Substitutions in a minibinder for a CAP domain-containing protein

The target is a CAP domain-containing protein from Actinomycetota: MTILRAVNDVRAAHGRRPLTSGPALHRAARAHSVDMVRRRYFEHGSFAQRLRRFGVRGRALGENLAFAREPGFSAGRVVQMWMASPSHRSVMLDPSFRRIGVGVAGGSTRRVTADFAG

The starting minibinder is: QRRRGTLELGIDTSNLTPEQLAELRRRLARFADSDSYTVEEMEAMLDIVDDFARENGVPTEPFIYVI

Here is the predicted structure of the unmutated complex.
């Protein structure tokens, strides 16, 4: 199961429309996850600026990040952790978002970026 | 509108008592006031969680941090 599908399963369970795959959002999300692995850090940074640089448009932008050790990592668990956190749950269920992009990078420790746009 | 999560300890707490959760948060307290972490800091946090899990007989996996 992919993170995109897990996000949409949760949104459907809460009466939200599914998000569609955004190619620019995927590129931005993957670039960020790869960069966090390569340069060894974990932060949002100026994520709205990054999304704009990749050509993402829309008035609403959001981002959830995860850092996970390989044993026990799964798309379901990442989404479960975001839903258990009020601020992250708010991003997951925001009715203004229409598109999503996801990037996963790393081996034994992983970075996950989920970028949202309306 | 820009939305993002704030740093949270994205640990599955369903297997922890309130006392265990409070102790874990206390051990991780020095990391609580940042929105940016180096890999060294993240590894230290994982070591603390691993030690805690072993000491308390809880699963050593799957701890996930979210921001």
């Amino acid at each position: 199961m992919t993170i995109l599908r897990a996000v949409n399963d949760v949104r459907a369970a809460h009466g939200r429309r599914p998000l569609t795959s955004g190619p620019a959002l995927h590129r931005a999300a993957r670039a960020h996850s790869v960069d966090m692995v390569r340069r060894r850090y974990f932060e949002h940074g100026s994520f709205a600026q990054r999304l704009r640089r990749f050509g993402v448009r829309g008035r609403a932008l959001g981002e959830n990040l995860a850092f996970a050790r390989e044993p026990g990592f799964s798309a379901g668990r990442v989404v479960q952790m975001w839903m258990a956190s009020p601020s992250h749950r708010s991003v997951m269920l925001d009715p203004s978002f229409r598109r999503i992009g996801v990037g996963v990078a790393g081996g034994s420790t992983r970075r996950v970026t989920a970028d949202f746009a309306g | 509108q820009r939305r993002r999560g704030t740093l949270e300890l994205g640990i599955d707490t369903s297997n922890l008592t309130p006392e265990q959760l409070a102790e874990l948060r206390r051990r991780l307290a020095r990391f609580a006031d940042s929105d940016s972490y180096t890999v060294e800091e993240m590894e230290a946090m994982l070591d603390i969680v691993d030690d805690f899990a072993r000491e308390n007989g809880v699963p050593t996996e799957p701890f996930i941090y979210v921001i």

All structures and binding changes here come from a model's prediction of each variant's interface, not from measurement.

The first design changes V to Y at position 39, in the binder's second helix, and is predicted to be harmless, with no real gain. V39 packs against the target's R40 and shares a backbone hydrogen bond with it. Tyrosine loses that bond but also reaches the target's Y41 and F67 and hydrogen bonds to R111. The binder shifts, trading contacts near its N-terminus, so gains and losses may cancel. The starting design remains the running best.

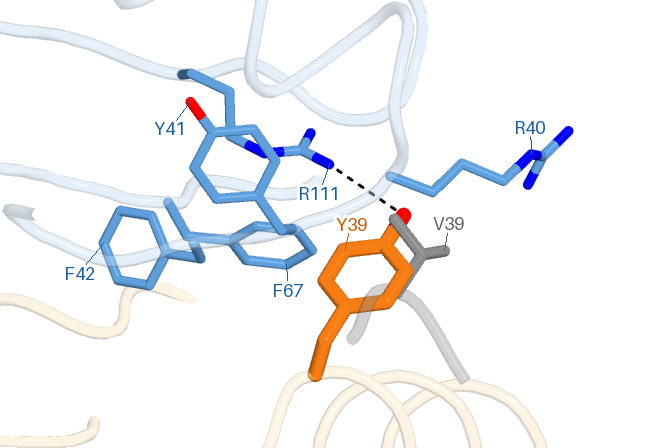
V to Y at binder position 39, with the old side chain in gray, the new one in orange, and target residues R40, Y41, F42, F67 and R111 in blue. Only one of the repeated predictions is pictured each time, with dashes for its possible hydrogen bonds; the text goes by what most predictions agree on, which may be fewer bonds.

Changing I to R at position 67, the end of the binder's second strand, is predicted to be helpful. Both residues pack against the target's F42 and L65 and use their backbone to hydrogen bond with H44, L65 and H88. Arginine gives up packing on the target's E43 and H44, so its own contacts do not explain the gain. The benefit may come from a shift in pose, which brings the binder's V39 against target Y41 and the binder's E43 into a salt bridge with target R40. This design becomes the running best.

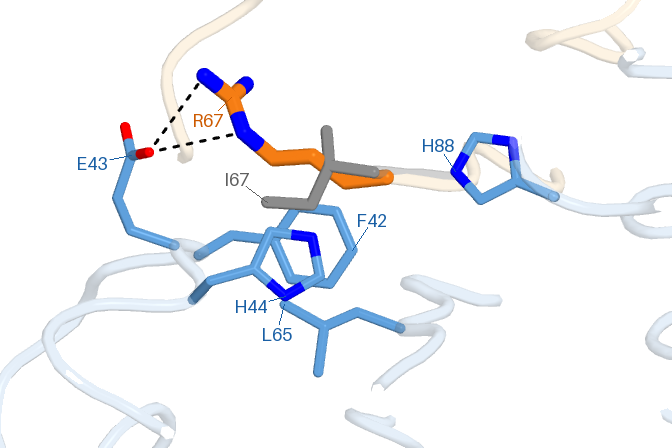
I to R at binder position 67, beside the target's F42, E43, H44, L65 and H88.

Next comes E to Y at position 8, in the binder's first strand, which is predicted to make little difference. E8 forms a salt bridge with the target's R77 and rests against M81, while tyrosine keeps only the M81 contact. The salt bridge therefore looks dispensable. The running best is unchanged.

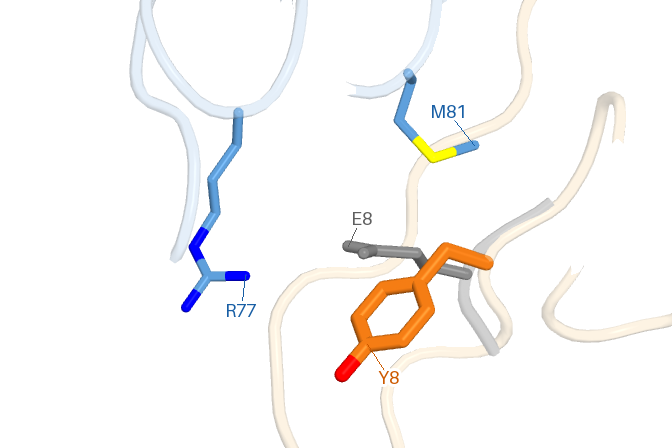
E to Y at binder position 8, near the target's R77 and M81.

F to M at position 63, in the second strand, is predicted to be very harmful. The binder's F63 lies against the target's F67 and makes a backbone hydrogen bond with R69. Methionine only grazes this stretch, and new salt bridges elsewhere do not compensate. A flexible chain is probably a poor replacement for a ring that fits against the target's aromatic surface. F63 stays.

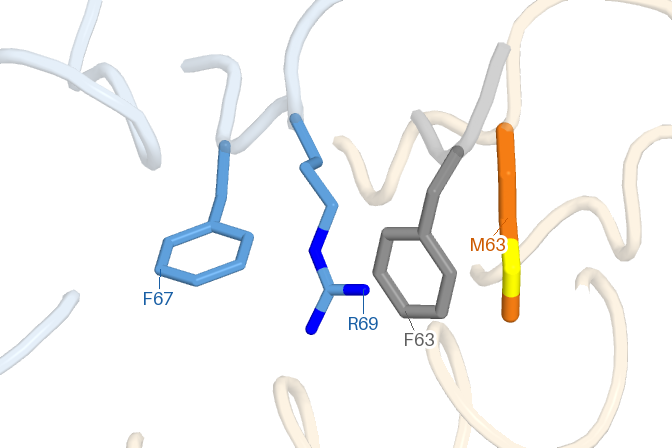
F to M at binder position 63, with the target's F67 and R69.

One residue along, I to R at position 64 is also predicted to do serious harm. I64 packs against R77 and M81 on a target helix. With arginine, the model cannot place the binder reliably, so there are no new contacts to read. Putting a positive charge beside the target's R77, where a hydrophobic side chain used to sit, is a plausible cause. The substitution is dropped.

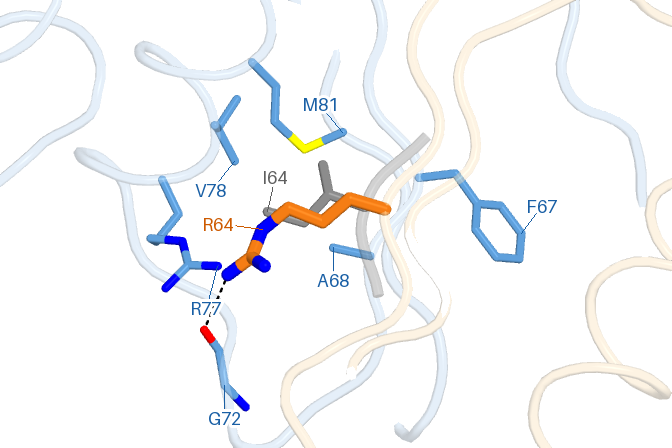
I to R at binder position 64, among the target's F67, A68, G72, R77, V78 and M81.

The prediction for Y to L at position 65, on the same strand, is harmful. Y65 packs against the target's F42 while its backbone pairs with target F67. Leucine keeps the pairing but packs on F67 instead, and the binder shifts, losing the salt bridge to target R40 and the packing of its own F63. The tyrosine ring may help hold the strand in a favorable position, and it is retained.

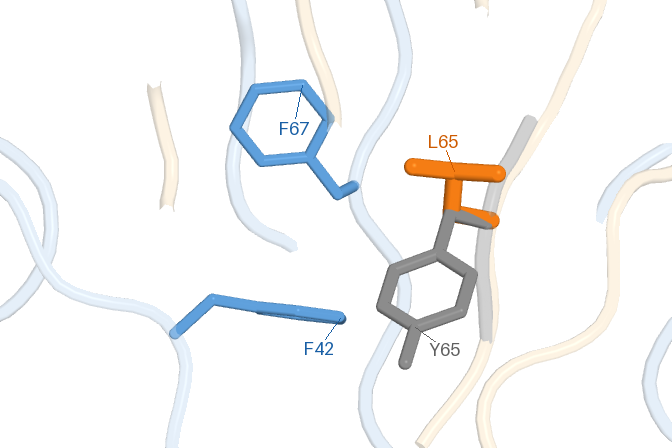
Y to L at binder position 65, next to the target's F42 and F67.

Back at position 8, E to K is predicted to be helpful. Like tyrosine, lysine keeps the contact with the target's M81 and gives up the salt bridge with R77. This supports the idea that the site needs no acid, although the contacts do not show why lysine does better than tyrosine. The design, carrying K8 and R67, is the new running best.

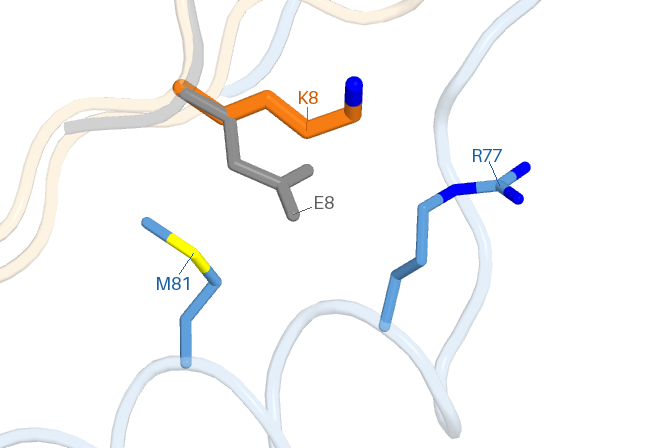
E to K at binder position 8, shown with the target's R77 and M81.

R to K at position 3, in the binder's N-terminal loop, comes out as harmless in the prediction, but no better. In the running best, R3 has no consistent contact with the target. Lysine hydrogen bonds to the backbone of target E63 and packs against S87 and H88, while the binder's V66 loses touch with target M81. Contacts made by this apparently mobile loop may count for little. R3 stays.

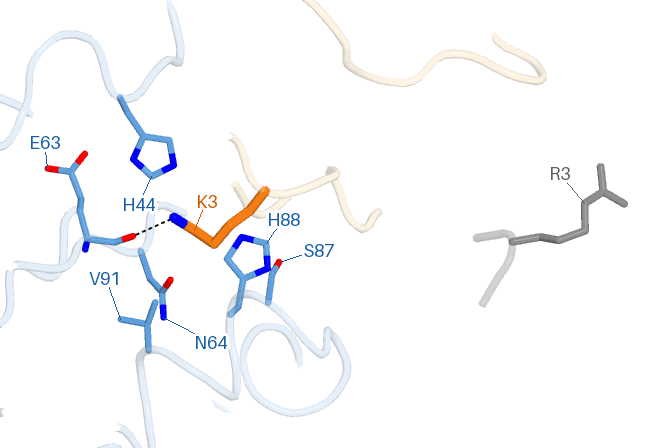
R to K at binder position 3, with the old binder laid onto the new pose, near the target's H44, E63, N64, S87, H88 and V91.

Replacing M with K at position 42, in the second helix, is predicted to be severely harmful. The binder's M42 packs against two target rings, F42 and F67, and the lysine variant yields no trustworthy arrangement of the complex. The two side chains are similar in length, but lysine ends in a charge that is likely costly to bury against this nonpolar patch. The running best keeps M42.

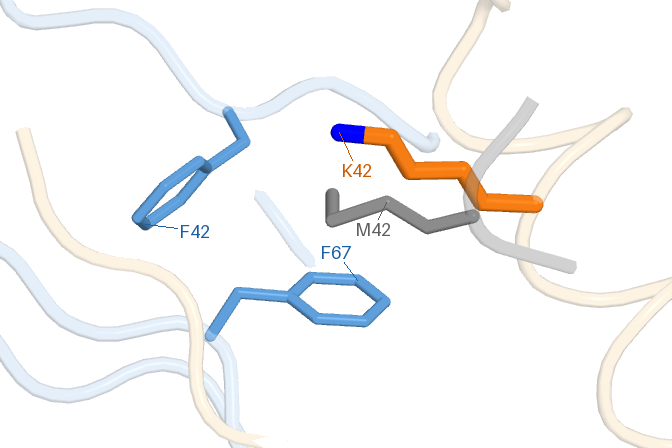
M to K at binder position 42, facing the target's F42 and F67.

F to W at position 63 is predicted to be very harmful. Tryptophan preserves the packing on the target's F67 and the backbone hydrogen bond with R69, and even adds packing against R69, so the contacts do not account for the loss. Together with the methionine result, this suggests a site suited to phenylalanine's particular size and shape. Tryptophan is not carried forward.

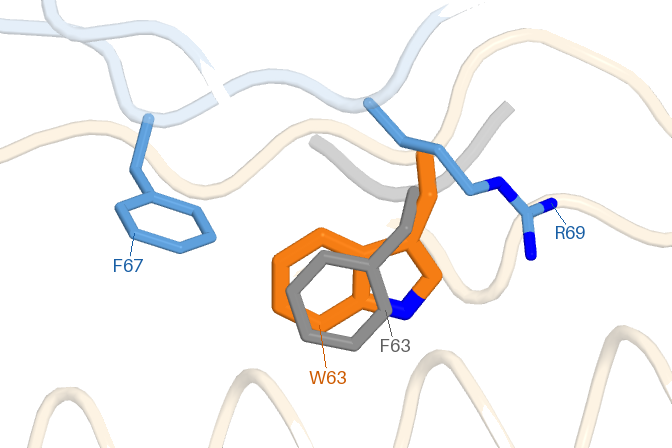
F to W at binder position 63, alongside the target's F67 and R69.

In the loop leading into the second strand, P to M at position 62 is predicted to cause considerable harm. P62 touches the target's G72 and R77. Methionine keeps only R77, and the pose shifts, with the binder's I64 gaining contacts to target A68 and V78. Proline restricts the backbone, and that stiffness may help present the strand to the target. It remains in place.

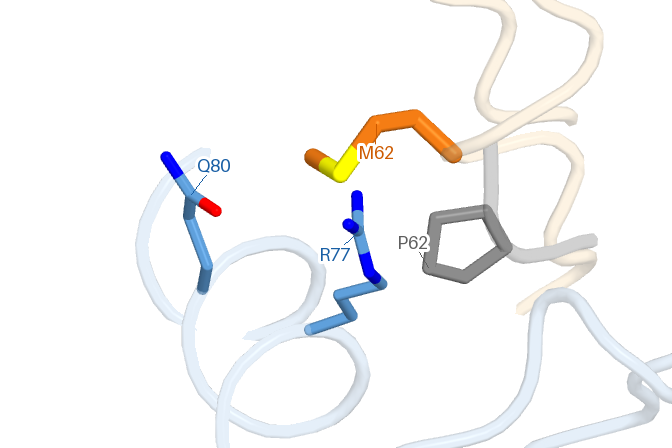
P to M at binder position 62, with the old binder laid onto the new pose, beside the target's R77 and Q80.

For L to W at position 7, in the first strand, the predicted effect is strongly harmful. Both side chains merely brush the target's M81, so direct contacts explain little, though the binder's V66 does lose its packing on M81. The bulky ring may disturb how the binder's own strands fit together. L7 is kept.

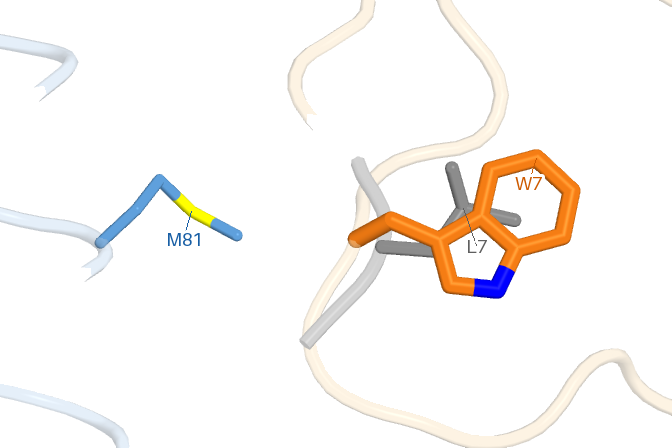
L to W at binder position 7, near the target's M81.

I to T at position 64 is predicted to be highly harmful. Threonine is branched like isoleucine but smaller and more polar, and it keeps the contact with the target's M81 while losing R77. New hydrogen bonds from the binder's R3 do not rescue the design. Since arginine also fares badly here, the site appears to want a sizeable nonpolar side chain. The running best is unchanged.

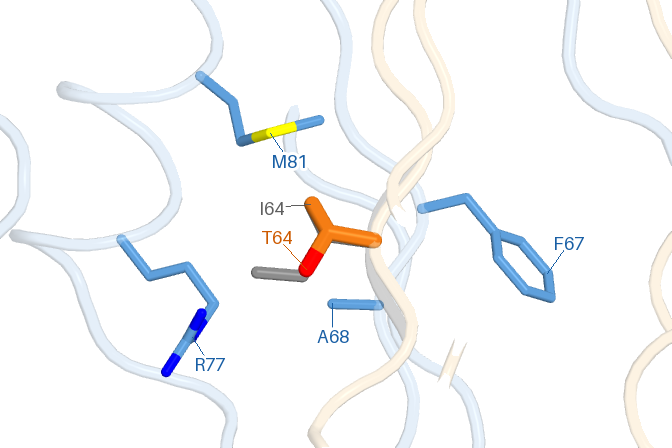
I to T at binder position 64, with the target's F67, A68, R77 and M81.

Swapping V for Y at position 66, in the second strand, is predicted to be very harmful too. V66 nestles against the target's A66, M81 and W82. With tyrosine, the model finds no dependable binding position, which suggests that this hydrophobic pocket has too little room for a large ring with a polar tip. Valine stays.

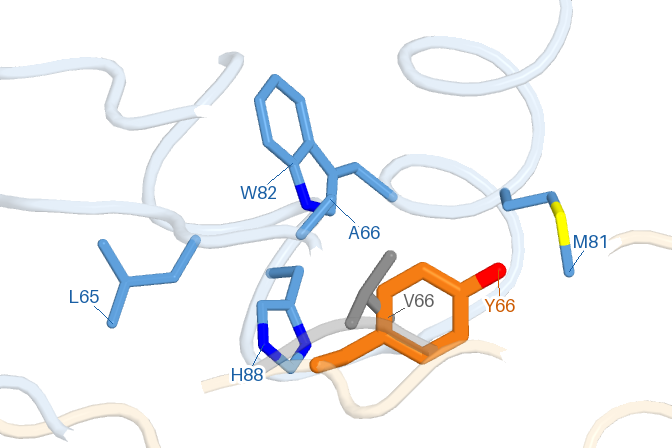
V to Y at binder position 66, among the target's L65, A66, M81, W82 and H88.

V to A at position 39 is predicted to do substantial harm. In the running best, V39 packs against the target's R40 and Y41, whereas alanine reaches only Y41. The binder's E43 also trades its salt bridge with target R40 for a hydrogen bond to T109. Tyrosine was tolerated here in the starting design, so the position seems to need at least valine's bulk. Alanine is discarded.

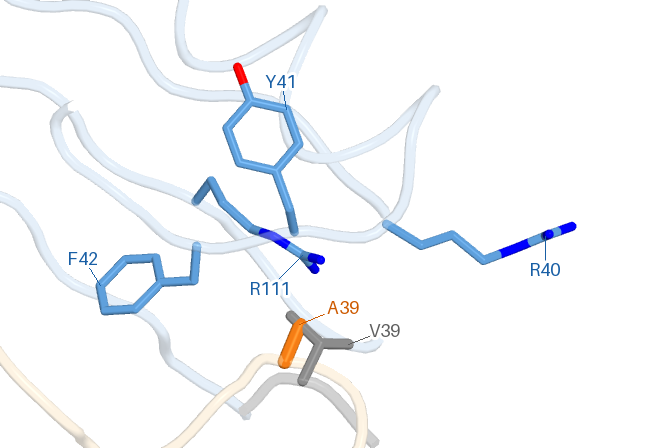
V to A at binder position 39, beside the target's R40, Y41, F42 and R111.

L to M at position 46, in the second helix, is predicted to be helpful. L46 packs against the target's R69, and methionine keeps that contact while also reaching target F67. Its longer, unbranched chain probably extends the hydrophobic cover over that ring. The binder's R3 and R67 also gain hydrogen bonds to the target backbone, at E63 and F42 respectively. This design becomes the running best.

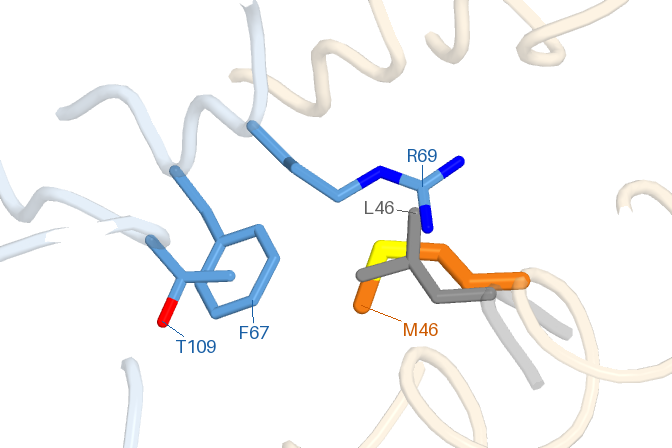
L to M at binder position 46, with the target's F67, R69 and T109.

The best design overall combines E to K at position 8, L to M at position 46 and I to R at position 67. It is predicted to bind much better than the starting design, with a confidently modelled interface.

Its sequence is: QRRRGTLKLGIDTSNLTPEQLAELRRRLARFADSDSYTVEEMEAMMDIVDDFARENGVPTEPFIYVR

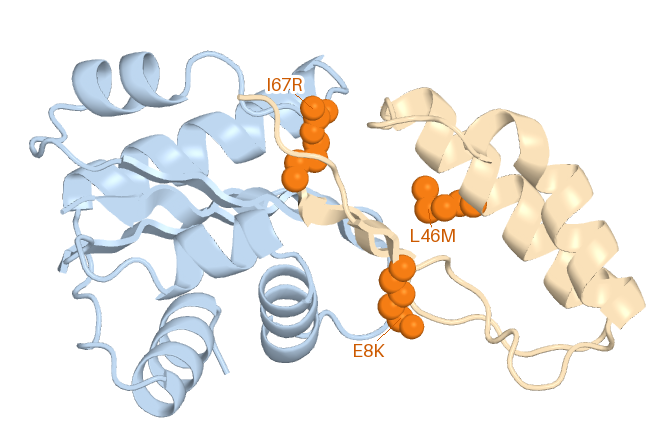
The whole final complex, with the target in pale blue, the binder in pale orange, and the side chains that differ from the start as orange spheres.

Against this target, the predictions favor a binder strand whose backbone pairs with the target's L65, F67 and R69, carrying closely fitted side chains. That means phenylalanine at binder position 63 against target F67, isoleucine at 64 against R77 and M81, tyrosine at 65 against F42, and compact valine at 66 against A66, M81 and W82. Proline is preferred just before the strand, at 62, and arginine over isoleucine at its end.

On the binder's second helix, the predictions favor methionines at 42 and 46 to cover the target's F42 and F67, and at least valine's bulk at 39, with the binder's E43 and D50 forming salt bridges to target R40 and R69. Lysine does best of the residues tried at position 8, while position 3 accepts either arginine or lysine. The changes to avoid, by these predictions, are a positive charge at 42 or 64, smaller side chains at 39 or 64, loss of the ring at 63 or 65, and oversized rings at 7, 63 or 66.